# Changes to a minibinder against ClpC/MecB

The starting design was a helical minibinder of 78 residues, modelled against the negative regulator of genetic competence ClpC/MecB from Posidoniimonas corsicana.

Target sequence: MVVLPFSEPARKTMRYASQEALRLKHEYIGTEHILLGLIREESGVTPDMLNKVGRDLGKVQAEVENWVLAGAEEVTKCRLPRTQRADKVLNYADKEAQSSGCDFVEAEHILLGLLREPHGVAHCVLVGLGLSVDNVRDEVATILRNRR

Starting design: SEEELAEAAAKAFLKKYDVNEEFFKKKGISKELIEEIFKNPEALNKLSPIQRLYIEVNAESLSETARQVLKILKKLEN

Backbone model:
């Protein structure tokens, strides 16, 4: 269960994730959609962080779409449920925010959550692009320290 | 019924397979293996964890009913 509130970039990430699920005609929000939401969210440092670890945003998007196929029919639901893996990602993000003493779950914590959940599409994409939870956590700590 | 849901899930996934055949074949997933999995979930053991993930995530793009039936077929106790 997520305890901390989301920052505005984290909320935008989740809105973008919903839009990506709808674009792909999926009736759910999975880890892959959250990752796509992160690469669309440009006010945080998540796109820069991914580039610093050797991947551009277009390559991340292409890798996600290499895993998942679009659905066949338009989605008519107004709210999409999250998968169990997506919920675990957000719980991990909350734990990262709390352990770092932050008042909000930031987009950077969501990225760490995606890396910590080891069985979803987002994890496979990020690890395949050379990111590890340890090197990303060090970068996130630096970024958040400088933002204060 | 549970049998009707299983048949609907199988039909929906095979339809997705037929439209996207090259995607699945490139991952080493044949149509025959998909058909076998819906008849006998133990056939999932013939797939790698990565191949199982490909099937799982692309079944989740189907209706909620098909997704729940696929979950049952994956030996989850429910």
């Amino acid at each position: 269960m997520v305890v901390l509130p989301f920052s505005e970039p984290a909320r935008k990430t989740m809105r973008y994730a919903s839009q990506e699920a709808l674009r792909l005609k999926h009736e759910y929000i999975g880890t892959e959609h959250i990752l796509l939401g992160l690469i669309r969210e440009e006010s945080g440092v998540t796109p820069d962080m991914l580039n610093k670890v050797g991947r551009d945003l277009g390559k991340v998007q292409a890798e996600v779409e290499n895993w998942v196929l679009a659905g066949a029919e338009e989605v008519t639901k107004c709210r999409l449920p999250r998968t169990q893996r997506a919920d675990k990602v957000l719980n991990y993000a909350d734990k990262e925010a709390q352990s770092s003493g932050c008042d909000f779950v930031e987009a950077e914590h969501i990225l760490l959550g995606l890396l910590r959940e080891p069985h979803g599409v987002a994890h496979c994409v990020l690890v395949g692009l050379g990111l590890s939870v340890d090197n990303v956590r060090d970068e996130v700590a630096t970024i958040l320290r400088n933002r204060r | 019924s549970e049998e009707e849901l299983a048949e609907a899930a199988a039909k929906a996934f095979l339809k997705k397979y037929d439209v996207n055949e090259e995607f699945f074949k490139k991952k080493g997933i044949s149509k025959e293996l998909i058909e076998e999995i819906f008849k006998n979930p133990e056939a999932l053991n013939k797939l790698s964890p990565i191949q199982r993930l490909y099937i799982e995530v692309n079944a989740e793009s189907l209706s909620e009913t098909a997704r729940q039936v696929l979950k049952i077929l994956k030996k989850l106790e429910n």

The binder sat around the target's N66 to A70 stretch, where a helix runs into a loop. Binder helices 1 and 2 approached it with K16, F23, F24 and K27, while helix 5 lay along target W67 and reached toward H26, Y28 and R85. Every structure and effect on binding described here was computed, not measured.

Each mutant was compared with the working design, the best one up to that point. Changed residues always belong to the binder, and the residues they touch belong to the target.

## N20Y/L53Q/N58I

Loop residue N20 lay against L69. On helix 5, L53 touched W67, and N58 hydrogen-bonded to the backbone of W67 and L69. Predicted affinity was lower for the mutant, and its placement was uncertain. Isoleucine has no side-chain amide to make those bonds, one plausible cost among three changes.

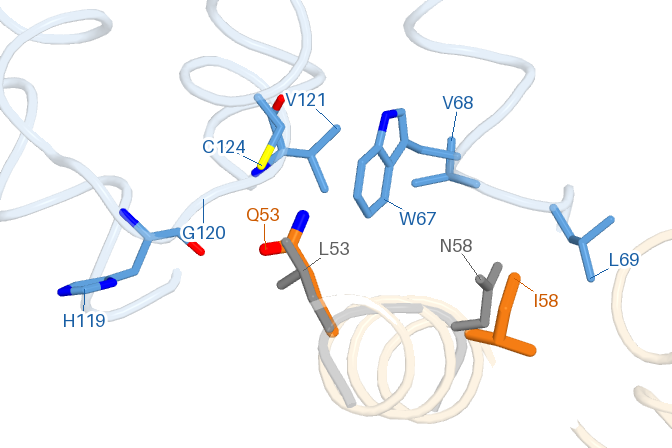
L53Q and N58I overlaid on the earlier pose near target W67, L69 and V121, with old side chains gray, new ones orange and target residues blue. Dashes in these pictures mark polar contacts in a single prediction; some don't hold up in repeat predictions, and the text doesn't count them.

## F23K/E60F

F23 on helix 2 covered N66, W67 and L69, and E60 on helix 5 rested on Y28. Predicted affinity was about the same, and the starting design was kept. Without a reliable pose, there was no telling whether both changes were neutral or offset each other.

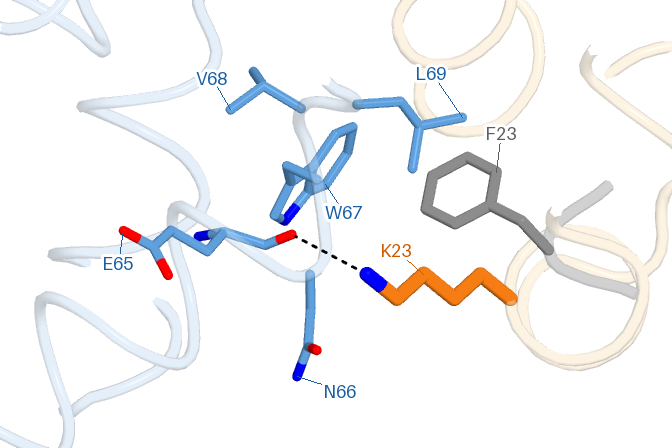
F23K beside target N66, W67 and L69.

## F23H/L53I/N58I

All three original residues contacted W67, N58 through the target's backbone. The combination was expected to hurt, and gave no dependable pose. A more polar ring at 23, altered branching at 53 or the missing amide could each have contributed.

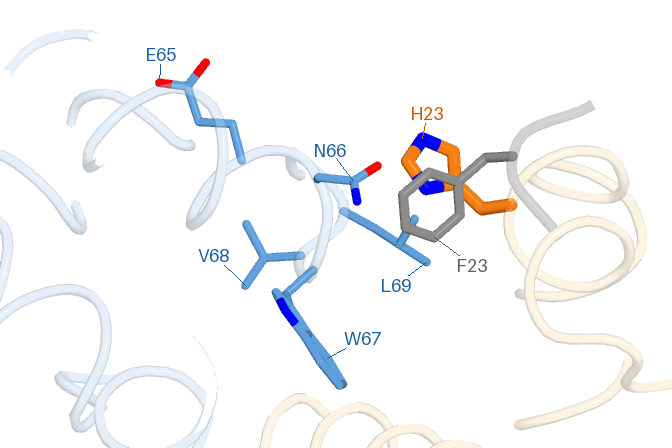
F23H with target N66, W67 and L69.

## N20M/S61I

N20 touched L69, and S61 on helix 5 touched H26. Making both hydrophobic lowered predicted affinity. The mutant could not be placed with confidence, so the cause stayed unclear.

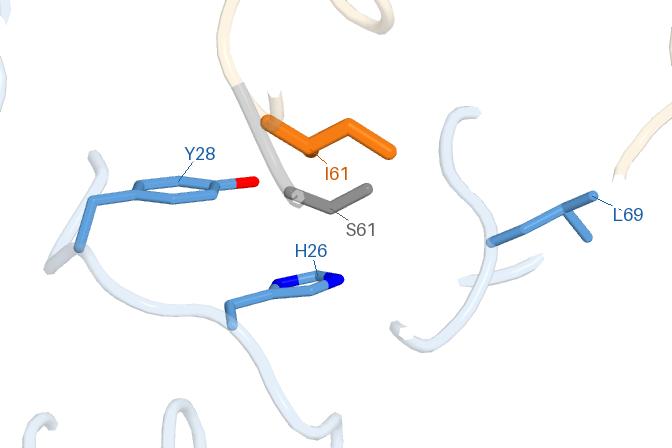
S61I near target H26, Y28 and L69.

## F23L/V57A

F23 spanned N66, W67 and L69, while V57 on helix 5 met V68 and V121 and hydrogen-bonded to Y28 through its backbone. This pair was expected to hurt. The pose was unresolved, but smaller side chains may have covered less of the target's hydrophobic surface.

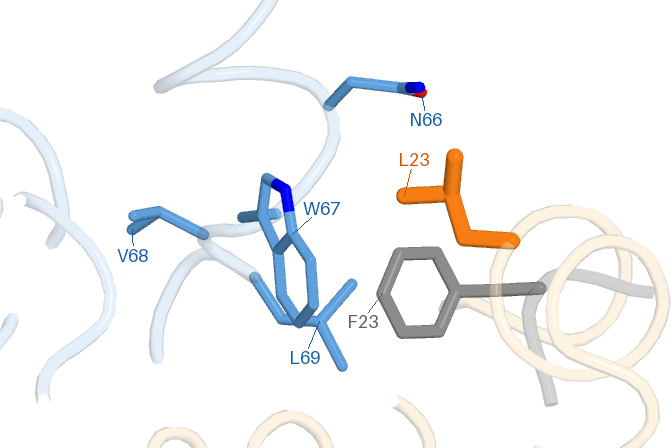
F23L alongside target N66 to L69.

## K27Q/N58A

K27 on helix 2 hydrogen-bonded to N66, and N58 to the backbone just beyond it. Predicted affinity fell, and no trustworthy pose emerged. Glutamine can still hydrogen-bond, whereas alanine's side chain cannot, which made position 58 the likelier suspect.

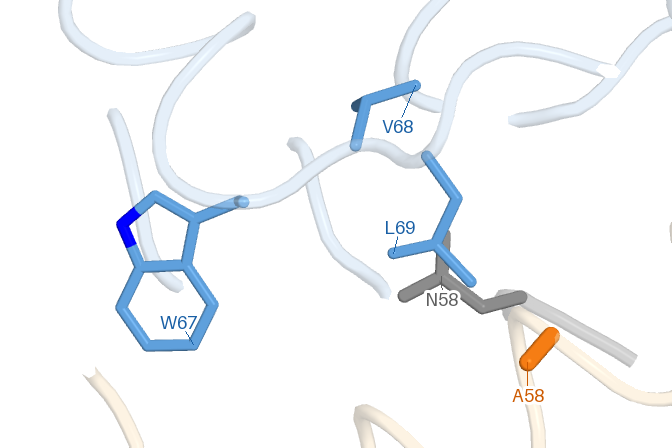
N58A next to target W67, V68 and L69.

## K16R/E60K/S63T

K16 on helix 1 lay on L69 and hydrogen-bonded to the A70 backbone. E60 touched Y28, and loop residue S63 had no steady partner. The changes were expected to help, and the mutant became the working design.

R16 kept both contacts, K60 stayed on Y28, T63 remained free, and binder L53 now reached G120. Arginine's several hydrogen-bond donors may suit an exposed backbone carbonyl. The gain came despite K60 sitting near the like-charged R85, and no single change could be credited.

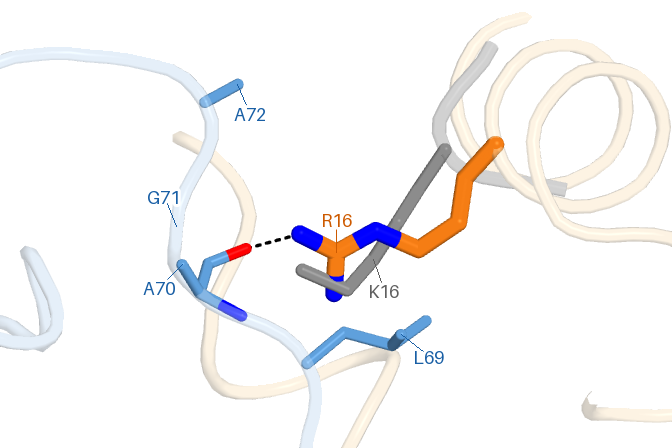
K16R at the target loop from L69 to A72.

## Y54F/E64R

Y54 on helix 5 leaned on W67, while E64 on helix 6 made no lasting contact. Predicted affinity was higher, and both changes were carried forward.

F54 still met W67 and R64 had no steady partner, so the contacts did not explain the gain. Dropping a hydroxyl might suit a nonpolar contact, and arginine might complement the acidic residues of the target's loop.

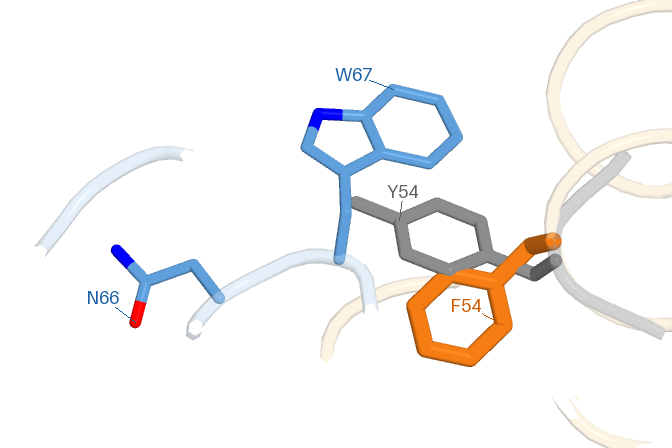
Y54F beside target N66 and W67.

## F24L/E56F/K60Y

F24 on helix 2 touched L69. On helix 5, E56 formed a salt bridge with R85, and K60 lay on Y28. Predicted affinity was far lower, with no reliable placement. Phenylalanine cannot pair with R85 as glutamate did, a possible reason, though the other changes may have mattered too.

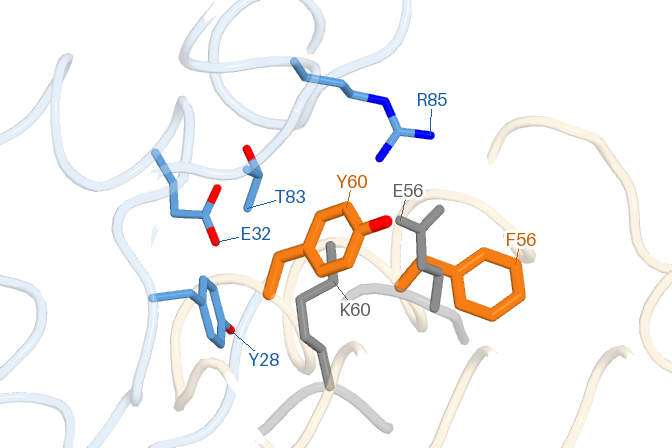
K60Y and E56F overlaid on the earlier pose near target Y28, T83 and R85.

## R16M/L62A

R16 held L69 and the A70 backbone, while L62 on helix 5 had no steady contact. The pair was expected to hurt. M16 still touched L69 but lost the hydrogen bond, and A62 gained nothing, suggesting that the polar tip at 16 was useful.

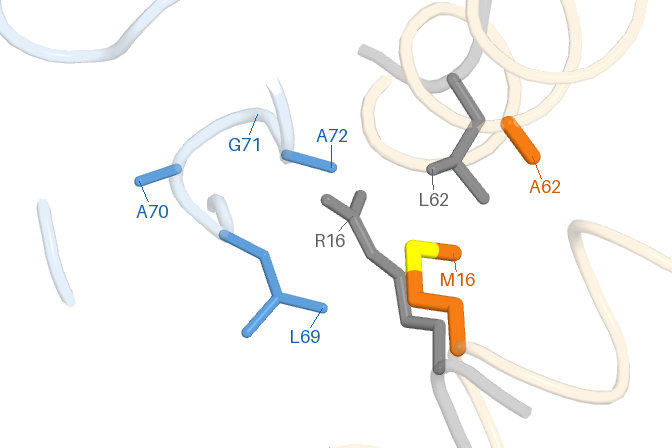
R16M and L62A near target L69 to A72.

## L33I/N40H/I50T

I50 on helix 5 touched W67; L33 on helix 3 and loop residue N40 had no steady target contact. Predicted affinity rose, and this became the working design. T50 stayed on W67 and the other two gained no partners, leaving the improvement unexplained by contacts.

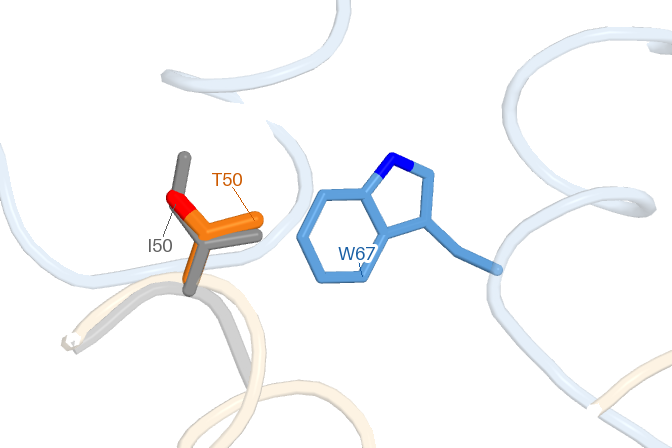
I50T against target W67.

## I37V/L62F

Neither I37 on helix 3 nor L62 touched the target consistently. The mutant had lower predicted affinity, even though F62 reached A72 and binder S61 picked up Y28. V37 made no contact; losing a methyl group there might have loosened the binder's own packing.

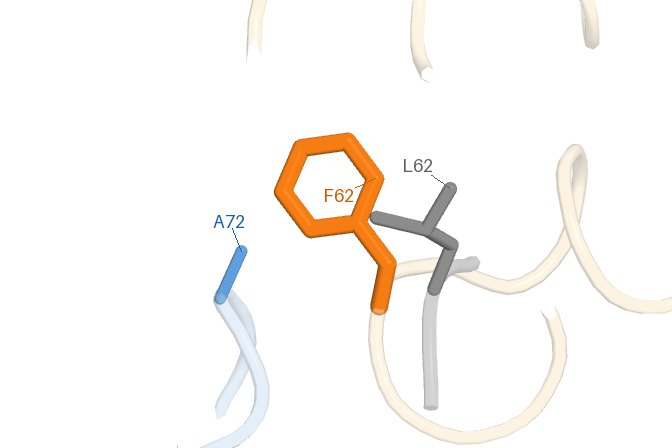
L62F near target A72.

## K27I/N58F

K27 by now only grazed N66 and W67, while N58 kept its two backbone bonds and lay on L69. These changes were expected to hurt badly, and the pose became uncertain. A bulky ring without hydrogen-bonding groups probably fitted poorly against the backbone, in line with the other mutants lacking N58.

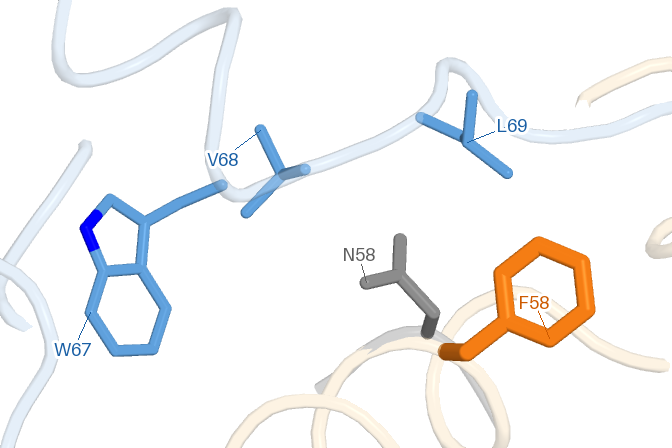
N58F overlaid on the earlier pose beside target W67, V68 and L69.

## F24H/K27R/V57A

F24 rested on L69, K27 brushed N66 and W67, and V57 met V68 and V121. Predicted affinity dropped sharply.

R27 gained W67 and a salt bridge with target E63, and some new backbone hydrogen bonds appeared. However, H24 and A57 made only glancing contacts, and binder N20 and F23 both left L69. The new polar contacts apparently could not make up for lost hydrophobic packing.

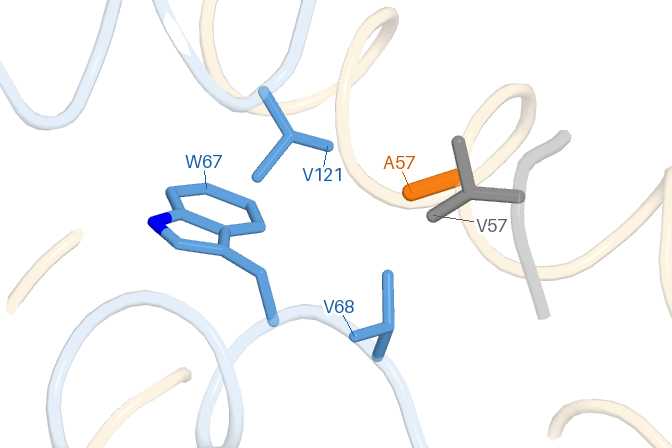
V57A among target W67, V68 and V121.

## A59L/L62F

A59 and L62, both on helix 5, lacked steady target contacts. Predicted affinity was far higher, and the mutant became the working design.

F62 lay on A72, and the two formed a backbone-to-backbone hydrogen bond. Binder K27 settled on W67, S61 reached Y28, and R64 formed a salt bridge with target E27, although binder F24 left L69. L59 had no steady contact but may have helped position the end of the helix. Since L62F had fared worse alongside I37V, its value appeared to depend on the accompanying change.

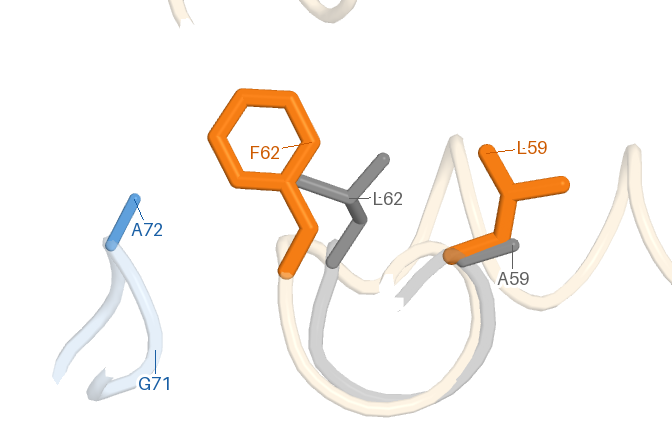
L62F and A59L near target G71 and A72.

## R16L/F23L/E56K

R16 held L69 and A70, F23 covered N66 through L69, and E56 paired with R85. The set was expected to hurt severely.

The binder shifted: L16 moved to G71 and A72, L23 kept only N66, and K56 had no partner. Binder N20 gained A70, but L53 lost G120 and V121. Giving up a hydrogen bond, an aromatic ring and a salt bridge together probably unseated the pose.

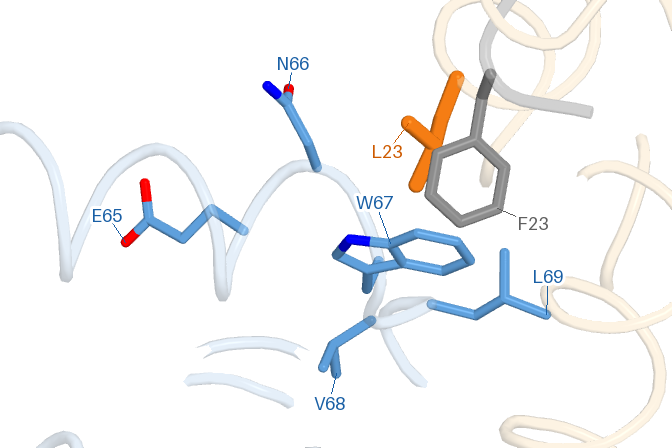
F23L facing target E65 to L69.

## R16H/K27E/K60Q

R16 contacted L69 and the A70 backbone, K27 lay on W67, and K60 on Y28. Predicted affinity was much lower.

H16 kept only L69, the new glutamate at 27 had no partner, and Q60 stayed on Y28. Despite a few gains elsewhere, binder T63 and R64 lost contacts with E73 and E74. Histidine may have been too short to reach A70, and the loss of positive charge may have been unfavorable near this acidic loop.

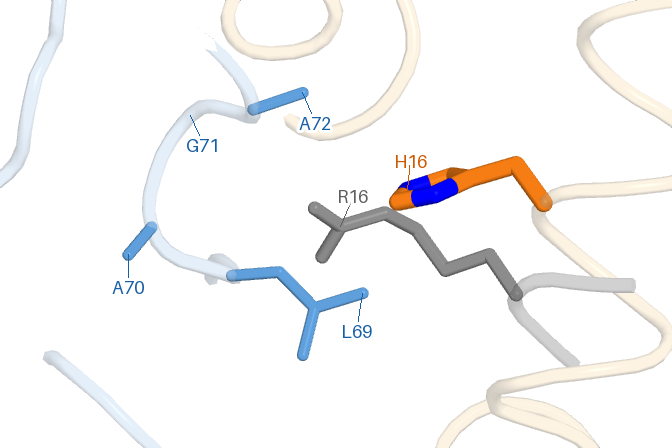
R16H beside target L69 to A72.

## F54W/K60W

F54 touched W67, and K60 touched Y28 close to R85. Two tryptophans were expected to hurt greatly. No convincing pose was found, so crowding by the larger rings remained a guess.

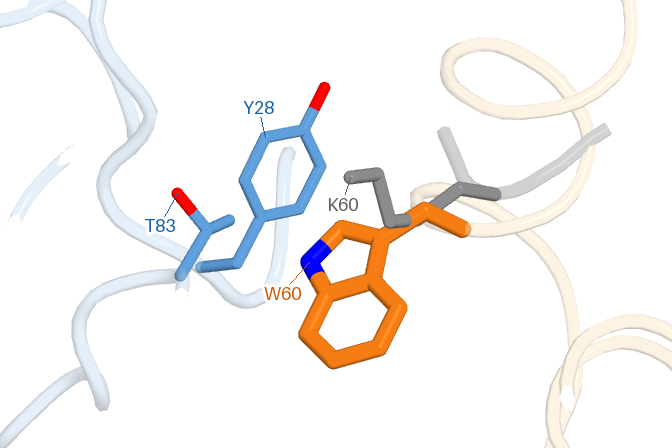
K60W near target Y28 and T83.

## L53F/F54Y

L53 sat among W67, G120 and V121, with F54 also on W67. The mutant's predicted affinity was far lower.

F53 added H119 and C124, and Y54 stayed on W67. Elsewhere, binder F24 and N58 gained packing on L69, but F23 lost V68, K27 lost W67, and F62 lost its backbone bond to A72. The larger ring may have pushed the binder out of position, though the restored hydroxyl could share the blame.

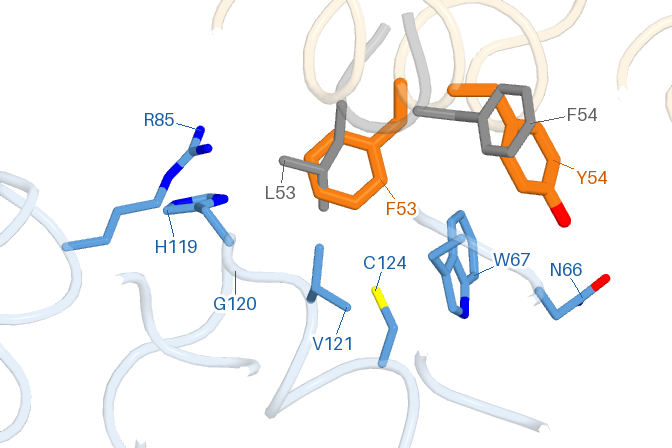
L53F and F54Y near target W67, H119, G120, V121 and C124.

## The final design

The best design combined K16R/E60K/S63T, Y54F/E64R, L33I/N40H/I50T and A59L/L62F. Its predicted affinity was far higher than at the start, and its interface was modelled with confidence.

Final sequence: SEEELAEAAAKAFLKRYDVNEEFFKKKGISKEIIEEIFKHPEALNKLSPTQRLFIEVNLKSFTRTARQVLKILKKLEN

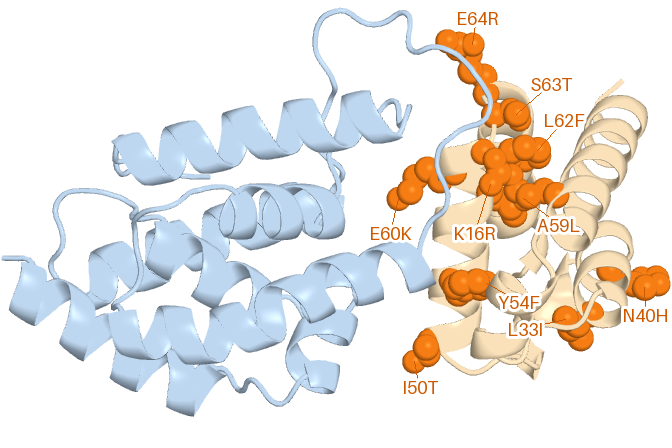
The final complex, with the target pale blue, the binder pale orange and side chains that differ from the start as orange spheres.

## What the predictions favor against this target

The predictions favored close packing around the target's W67 to L69 stretch and V121. Binder F23 and F54 supplied aromatic rings, L53 and V57 medium-sized aliphatic groups, and T50 and K27 further contact with W67. Polar groups held the exposed backbone: an amide at 58 for W67 and L69, and a long hydrogen-bond donor, arginine, at 16 for A70. An acid at 56 paired with target R85.

At the far end of helix 5, K60 and S61 met target Y28, and F62, in the company of L59, lay on A72. Binder R64 formed salt bridges with target E27 and E73 and hydrogen bonds to E74 and T76.

The predictions argued against replacing N58, removing the donor at 16 or the acid at 56, shrinking V57, or adding bulk at 53 and 54. Extra local contacts did not guarantee higher predicted affinity. Because every mutant carried several changes, these preferences remain inferences from combinations.